User: How does an antibody grip a surface where charged side chains sit among hydrophobic ones, spread over helix, strand and loop? My target is a bacterial HMA domain-containing protein, and my binder is an Fv.

Target sequence: MRATFTNLTRRKKIMKYSLRVPDISCQHCKMRISKVFDDIGLKEYEISIEKKTVIVDTEDIKTVLSKMEEIGYPVESYEAL

Starting Fv: VH: QVQLQESGPGLVKPSETLSLTCTVSGFSYLTNSLHWVRQAPGKGLEWLGVILGNDWTRYNTPFTSRLTISVDTSKNQFSLKLSSVTAADTAVYYCARRGDSGLLHWGQGTLVTVSS VL: EIVLTQSPDFQSVTPKEKVTITCRASQSVSNNLHWYQQKPDQSPKLLIKHASELASGIPSRFSGSGSGTDFTLTINSLEAEDAATYYCQQSRNSPYTFGQGTKLEIK

Backbone model:
Amino acid sequence: MRATFTNLTRRKKIMKYSLRVPDISCQHCKMRISKVFDDIGLKEYEISIEKKTVIVDTEDIKTVLSKMEEIGYPVESYEAL
Amino acid sequence: QVQLQESGPGLVKPSETLSLTCTVSGFSYLTNSLHWVRQAPGKGLEWLGVILGNDWTRYNTPFTSRLTISVDTSKNQFSLKLSSVTAADTAVYYCARRGDSGLLHWGQGTLVTVSS
Amino acid sequence: EIVLTQSPDFQSVTPKEKVTITCRASQSVSNNLHWYQQKPDQSPKLLIKHASELASGIPSRFSGSGSGTDFTLTINSLEAEDAATYYCQQSRNSPYTFGQGTKLEIK
């Protein structure tokens, strides 16, 4: 089976990022971050309390960085995977 | 063995732009946040702003119209530009880098005097 | 903007005594409160992070406590080299403000 699919896929590129977030310490932190991510429509993310790391797929990393800072979990460093 | 070093002119005339550079050494990559802090003679510490990555910035409220923080990752250099300076901008300027939470690594600071 | 108010502004202290410095935030900063020591003509040095965690290489006579709006830095047996100015800083929300400082001198 073969599908021709052209102009419908012309969107901003979703990239995977790893964020280091030193202030993540508990399930409450994880819940607050998840809520914000859900509210802005992010579909794929993982939050690790032990690693103090967020893995997130987004087409707009700057919005993610700003939202994290607004809720008191400023990102210390990040990189594209 | 992260080291930070501020550099720039020691004297700037009123109404001109103060321009400083922070050079980072002791490692080969600059993806962590970088903060600028100043201290007027005999006064306390004043947080100015932060840059993360190439262009994500936050500035202290009084400086939002005058302050630009930027980075040149090819040179391991961060820059601070403060426009329209007055004598009130005379201070020691520090760059500092966040560790796990607090500002762990500080440069030695550079005194900038604003005078005619 | 979160204002941090330290108390006292200045304290003259005898060696071996216990010293307590407070920092009060105008709104909750959770545990995102850090303490710095600055000696004359030197850069600030991180002492305490996250309200109560000792930074690497800092002597155990220093300790921090508190959360929310009220924080305390304690020096449990003051030594002569502890004469310095001490600052708190919050990292809860930008701008990441400092307190006004507390100067400690040795009698």

Reply: It has to repay the cost of stripping water from polar groups while fitting the nonpolar ones. Every structure and binding effect here comes from computation, not experiment. Binder residues carry VH or VL, unprefixed residues are the target's, and numbering runs sequentially along each chain.

User: Take VH T31->R with VH W56->Y. VH T31 grazes E76, S77 and Y78, while VH W56 lies against L65, S66 and E69 and hydrogen-bonds to S66. Does the pair improve binding, or is it a liability?

Reply: It is predicted to be a severe liability, with no reliable bound arrangement. Tyrosine may cover the target helix too sparsely, though the arginine could also be responsible. The starting design remains the current lead.

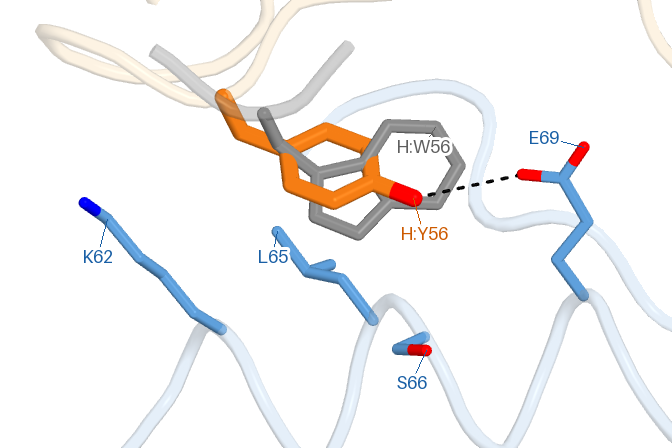
VH W56->Y beside K62, L65, S66 and E69, with the old side chain gray, the new one orange and target residues blue. These views use one predicted model apiece and draw its polar contacts as dashes; the discussion ignores those that don't recur across predictions.

User: VL N32 skims D23 and G72, and VL N93 hydrogen-bonds to the E70 backbone. Is VL N32->T with VL N93->R bad news for binding?

Reply: No, the prediction is good news, and this becomes the current lead. VL T32 rests against D23, while VL R93 gives up the backbone bond and only brushes E69. Closer packing or extra positive charge near acidic residues could explain the gain.

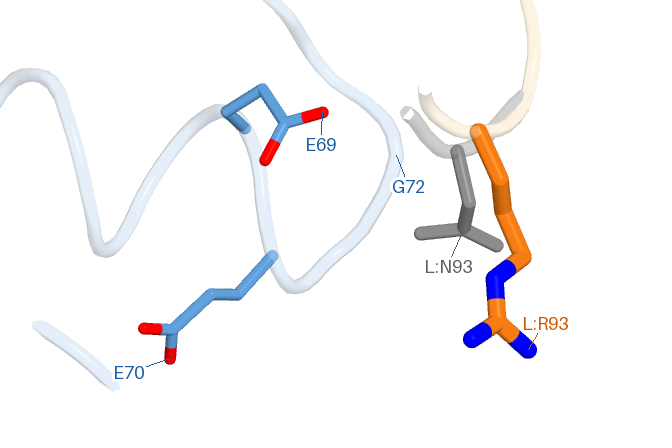
VL N93->R with E69, E70 and G72.

User: VH W56 covers the helix, and VL Y96 hydrogen-bonds to E69. Would VH W56->V with VL Y96->R bind less well than the current lead?

Reply: Yes, far less well in the prediction, which yields no trustworthy complex. Valine probably cannot span the surface that tryptophan covers, but its effect is inseparable from the arginine's.

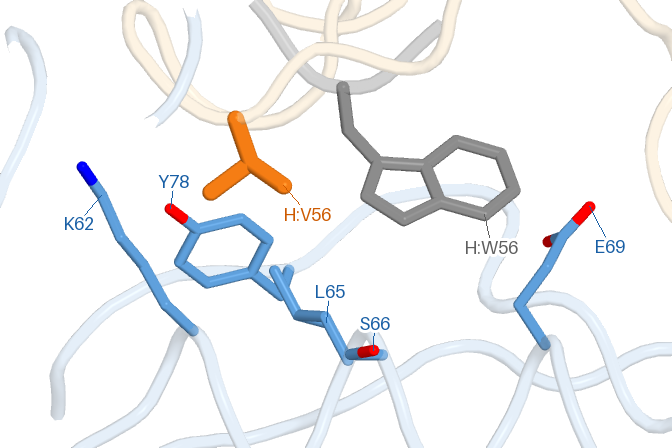
VH W56->V with K62, L65, S66, E69 and Y78.

User: VH S101 hydrogen-bonds to D23. VL R92 leans on G72, close to the like charge of target R32. Does VH S101->K with VL R92->L reduce affinity?

Reply: Yes, computed affinity falls sharply. VL L92 keeps the G72 contact, but VH K101 loses the D23 bond and merely grazes P22. That loss may outweigh any relief from charge repulsion.

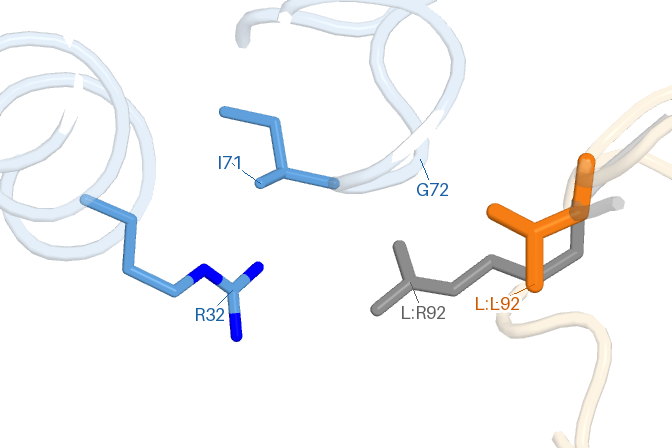
VL R92->L with target R32, I71 and G72.

User: VH R58 forms a salt bridge with E69, and VH S101 has its bond to D23. Can I order VH R58->H with VH S101->T without worrying about losing binding?

Reply: No, binding is expected to drop steeply. VH H58 makes no lasting contact, and VH T101 hardly reaches D23. VL S94 and VL Y96 now press against E69, but that seems a poor substitute for the polar links.

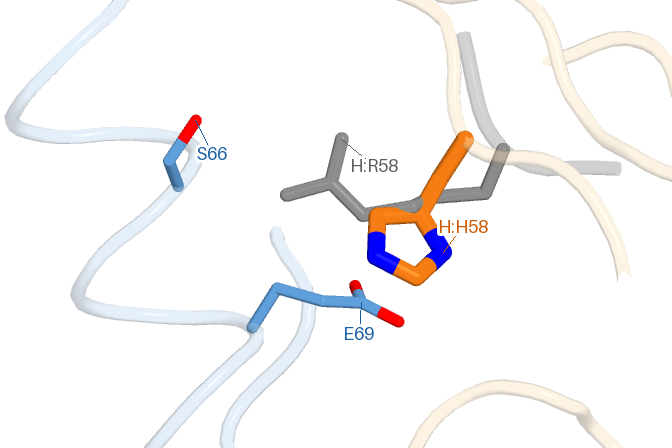
VH R58->H with S66 and E69.

User: VH S33 hydrogen-bonds with E76, including backbone to backbone, and VH G53 lightly touches Y78. Assess whether VH S33->R with VH G53->N gains or loses affinity.

Reply: It is predicted to lose affinity. VH R33 keeps the backbone pairing, bridges to E69, meets P74 and E76 and bonds to the V75 backbone. VH N53 lies against Y78 and bonds to its backbone. However, VH R58 loses its E69 salt bridge, VH T31 its packing with Y78, and VL T32 its packing with D23. The larger residues apparently displace contacts worth more than they add.

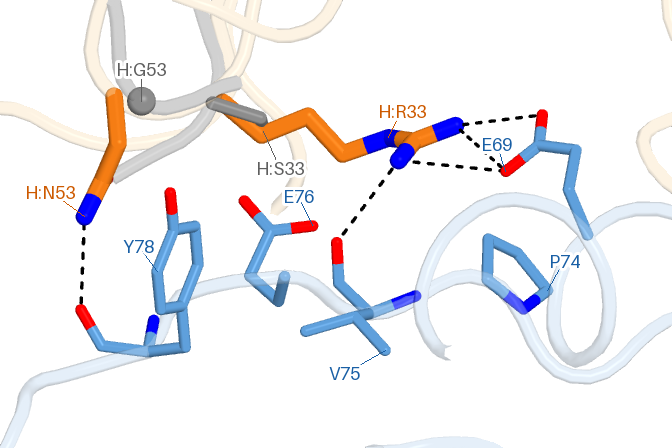
VH S33->R and VH G53->N with E69, P74, V75, E76 and Y78.

User: E69 pairs with VH R58 and also hydrogen-bonds to the VL S94 backbone. Does VH R58->I with VL S94->N help binding, or is it a liability?

Reply: It is a large liability in the model. VH I58 touches E69 without balancing its charge, VL N94 scarcely reaches it, and VH R98 loses its packing against E76. Covering a carboxylate while removing its polar partners is probably costly.

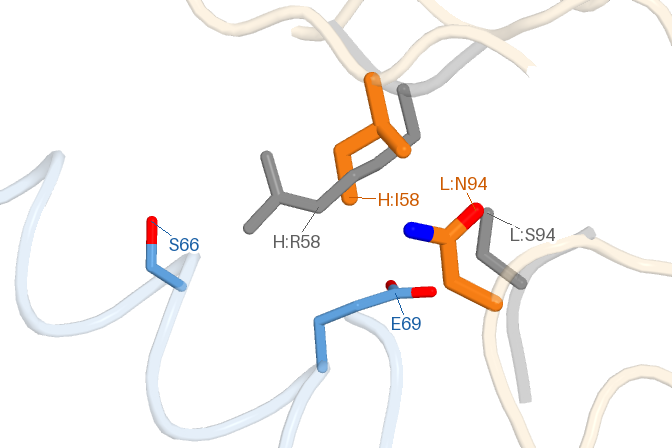
VH R58->I and VL S94->N with S66 and E69.

User: VH Y29 has no stable target contact, and VL Y96 bonds to E69. Is VH Y29->L with VL Y96->W bad news?

Reply: No, it is good news for predicted binding, and both mutations join the current lead. VL W96 drops the E69 bond and just brushes P74. Elsewhere, VH S33 gains hydrogen bonds to the V75 and E76 backbone, and VH R98 to that of P74. Either mutation may help indirectly by settling neighboring loops.

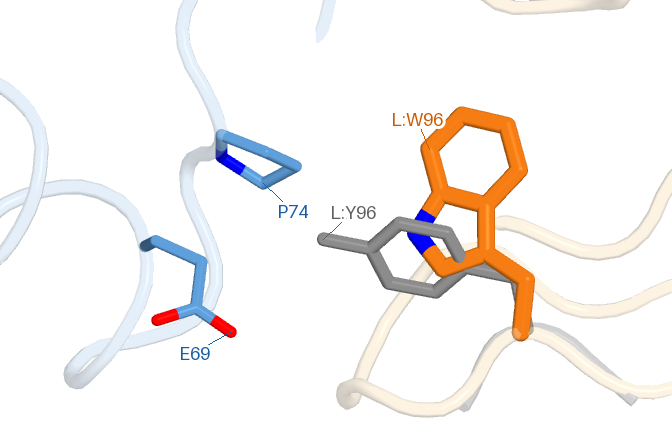
VL Y96->W with E69 and P74.

User: VL H50 sits against P22 and hydrogen-bonds to D23, while VL S94 now only skims E69. Would VL H50->K with VL S94->K bind less well than the current lead?

Reply: Yes, predicted binding is much weaker, with no dependable placement on the target. Lysines near acids look attractive, but these positions may need a particular shape more than a positive charge.

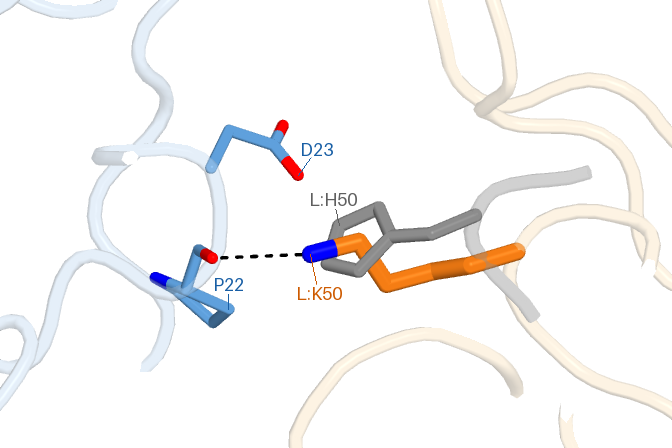
VL H50->K with P22 and D23.

User: VH R58 bonds to S66 and bridges to E69. VH R98 bridges to D23 and E76 and bonds to the P74 backbone. Does VH R58->K with VH R98->S reduce affinity?

Reply: Yes, modelled affinity drops greatly, and the contacts become too uncertain to read. Serine is presumably too short to link both acids, and lysine keeps arginine's charge without its broad hydrogen-bonding group.

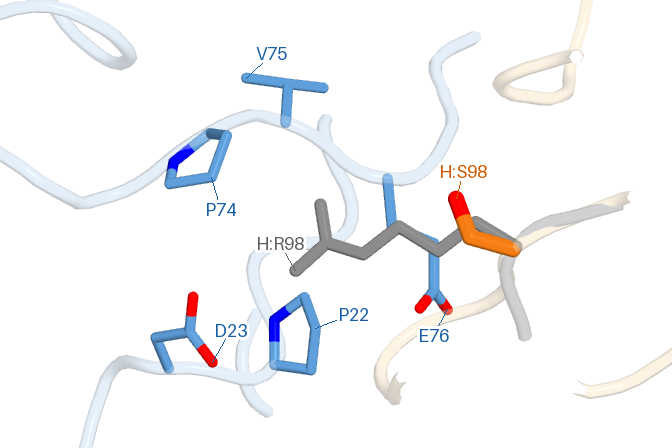
VH R98->S, laid onto the earlier design's pose, with P22, D23, P74, V75 and E76.

User: VH L30 grazes Y78, and VH G99 grazes E76. Can I order VH L30->G with VH G99->Y without fear of losing binding?

Reply: Yes, binding is predicted to improve, and the current lead takes both mutations. VH G30 has no persistent contact, VH Y99 still only grazes E76, and VH S33 loses its bond to the V75 backbone. The contacts do not explain this gain.

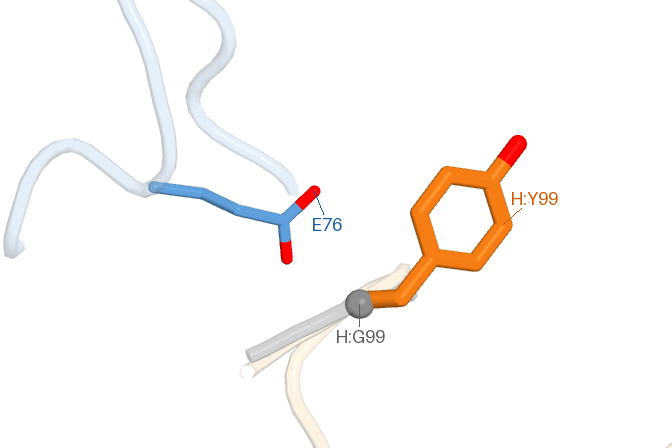
VH G99->Y with E76.

User: VH Y99 and VL S94 lightly touch E76 and E69, respectively. Assess whether VH Y99->G with VL S94->D is likely to gain or lose affinity.

Reply: A large loss is predicted. VH G99 skims R20 and P22, and VL D94 presses its negative charge against E69. Some contacts appear, including VH N32 against S77, but VH W56 and VH R58 lose their S66 bonds and VH D55 its packing with K62. Repulsion is a plausible cause, although removing the tyrosine may contribute.

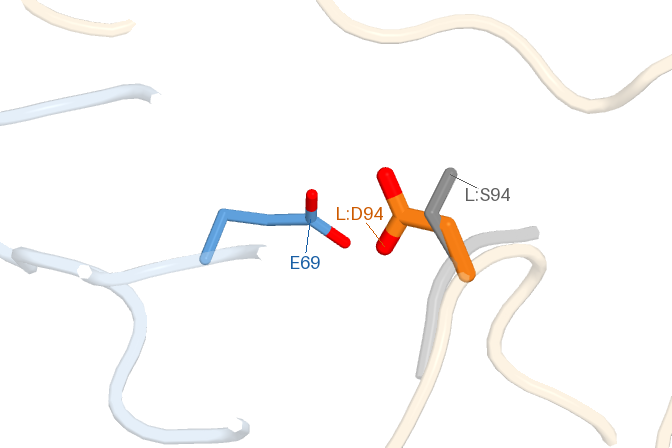
VL S94->D with E69.

User: VH L52 nestles among L65, V75 and Y78, and VL T32 rests on D23. Is VH L52->D with VL T32->V an improvement or a liability?

Reply: It is a major predicted liability, and no convincing bound structure emerges. Burying aspartate in a hydrophobic patch is the likelier problem, though valine also removes a hydroxyl near D23.

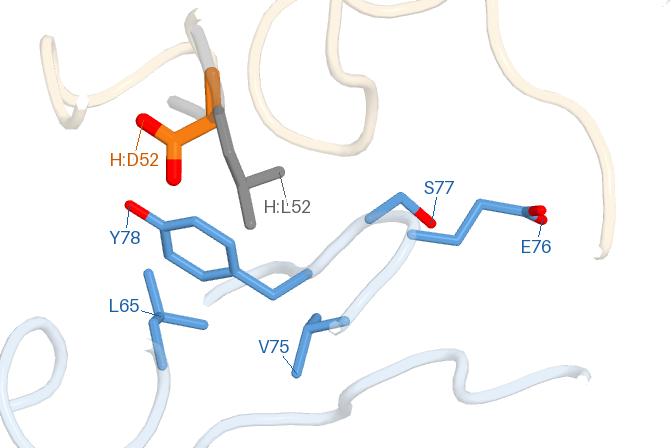
VH L52->D, laid onto the earlier design's pose, with L65, V75, E76, S77 and Y78.

User: VH T31 lies against Y78 and pairs with it backbone to backbone, while VL S91 brushes P74. Is VH T31->N with VL S91->T bad news for binding?

Reply: No, the prediction is neither good nor bad, so the current lead stays. Both new residues keep the old contacts. The Y78 bond uses main-chain atoms, which may explain why a similarly sized side chain is tolerated.

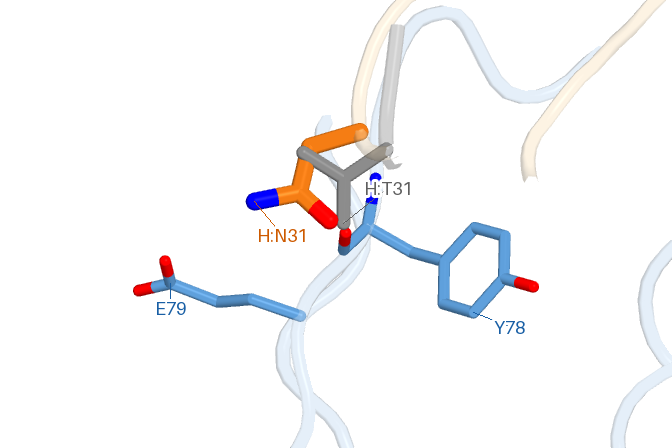
VH T31->N with Y78 and E79.

User: VH L52 occupies the hydrophobic patch, and VL R92 touches G72 and now bonds to its backbone. Would VH L52->F with VL R92->N bind less well than the current lead?

Reply: Yes, it is expected to bind less well. VH F52 keeps the patch and extends to E76 and S77, and VH N54 gains a bond to Y78. But VH D55 loses its K62 salt bridge, and VL N92 only skims E69 and G72. The ring may shift its loop, or the shorter asparagine may give up too much at G72.

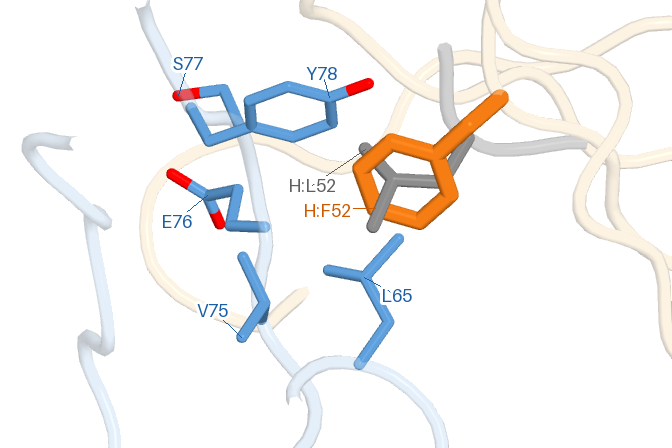
VH L52->F with L65, V75, E76, S77 and Y78.

User: VH S101 touches P22, bonds to D23 and reaches E76 through its own backbone. VL H50 also bonds to D23. Does VH S101->N with VL H50->Y reduce affinity?

Reply: Yes, computed affinity falls a long way, leaving no credible binding geometry. Both replacements are bulkier and might crowd the hydrogen bonds around D23.

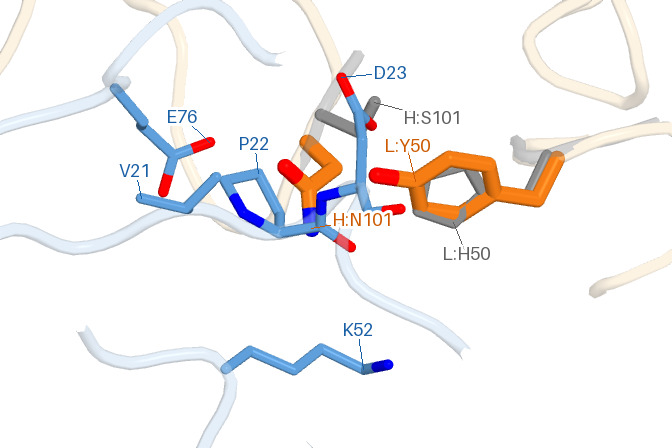
VH S101->N and VL H50->Y, laid onto the earlier design's pose, with V21, P22, D23, K52 and E76.

User: Which design ranks highest overall?

Reply: The one carrying VH Y29->L, VH L30->G, VH G99->Y, VL N32->T, VL N93->R and VL Y96->W. It is predicted to bind far better than the start, with a confidently modelled interface.

Its sequence: VH: QVQLQESGPGLVKPSETLSLTCTVSGFSLGTNSLHWVRQAPGKGLEWLGVILGNDWTRYNTPFTSRLTISVDTSKNQFSLKLSSVTAADTAVYYCARRYDSGLLHWGQGTLVTVSS VL: EIVLTQSPDFQSVTPKEKVTITCRASQSVSNTLHWYQQKPDQSPKLLIKHASELASGIPSRFSGSGSGTDFTLTINSLEAEDAATYYCQQSRRSPWTFGQGTKLEIK

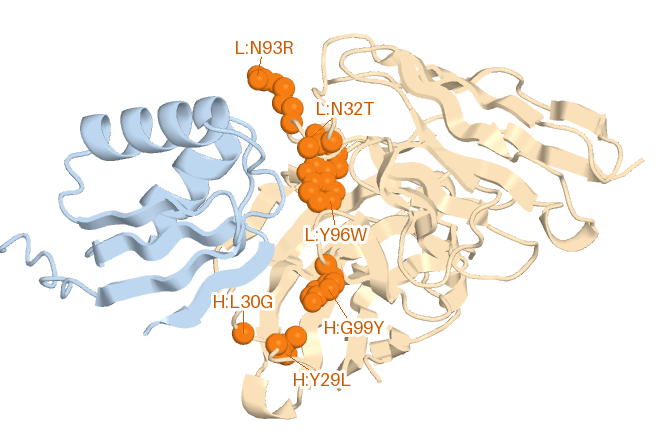
The whole final complex, with the target pale blue, the binder pale orange and side chains that differ from the start as orange spheres.

User: So what does this target want from a binder?

Reply: Every trial pairs its mutations, so preferences at single positions are inferences. The predictions favor a medium-sized hydrophobic residue, VH L52, against L65, V75 and Y78, and the broad ring of VH W56 over the helix. Around these they favor matched charges: VH D55 for K62, VH R58 for E69, and VH R98 for D23 and E76.

D23 also suits compact polar neighbors, namely VH S101, VL H50 and VL T32. The small VH T31 and VH S33 pair with the target strand's backbone, and VL R92 holds G72 despite the nearby target R32. Either aromatic residue tried fits at VL position 96, and serine fares best at VL position 94.

The predictions argue against putting charge in the hydrophobic patch, placing an acid beside E69, shortening the salt-bridging arginines, or adding bulk that wins new contacts at the expense of established ones.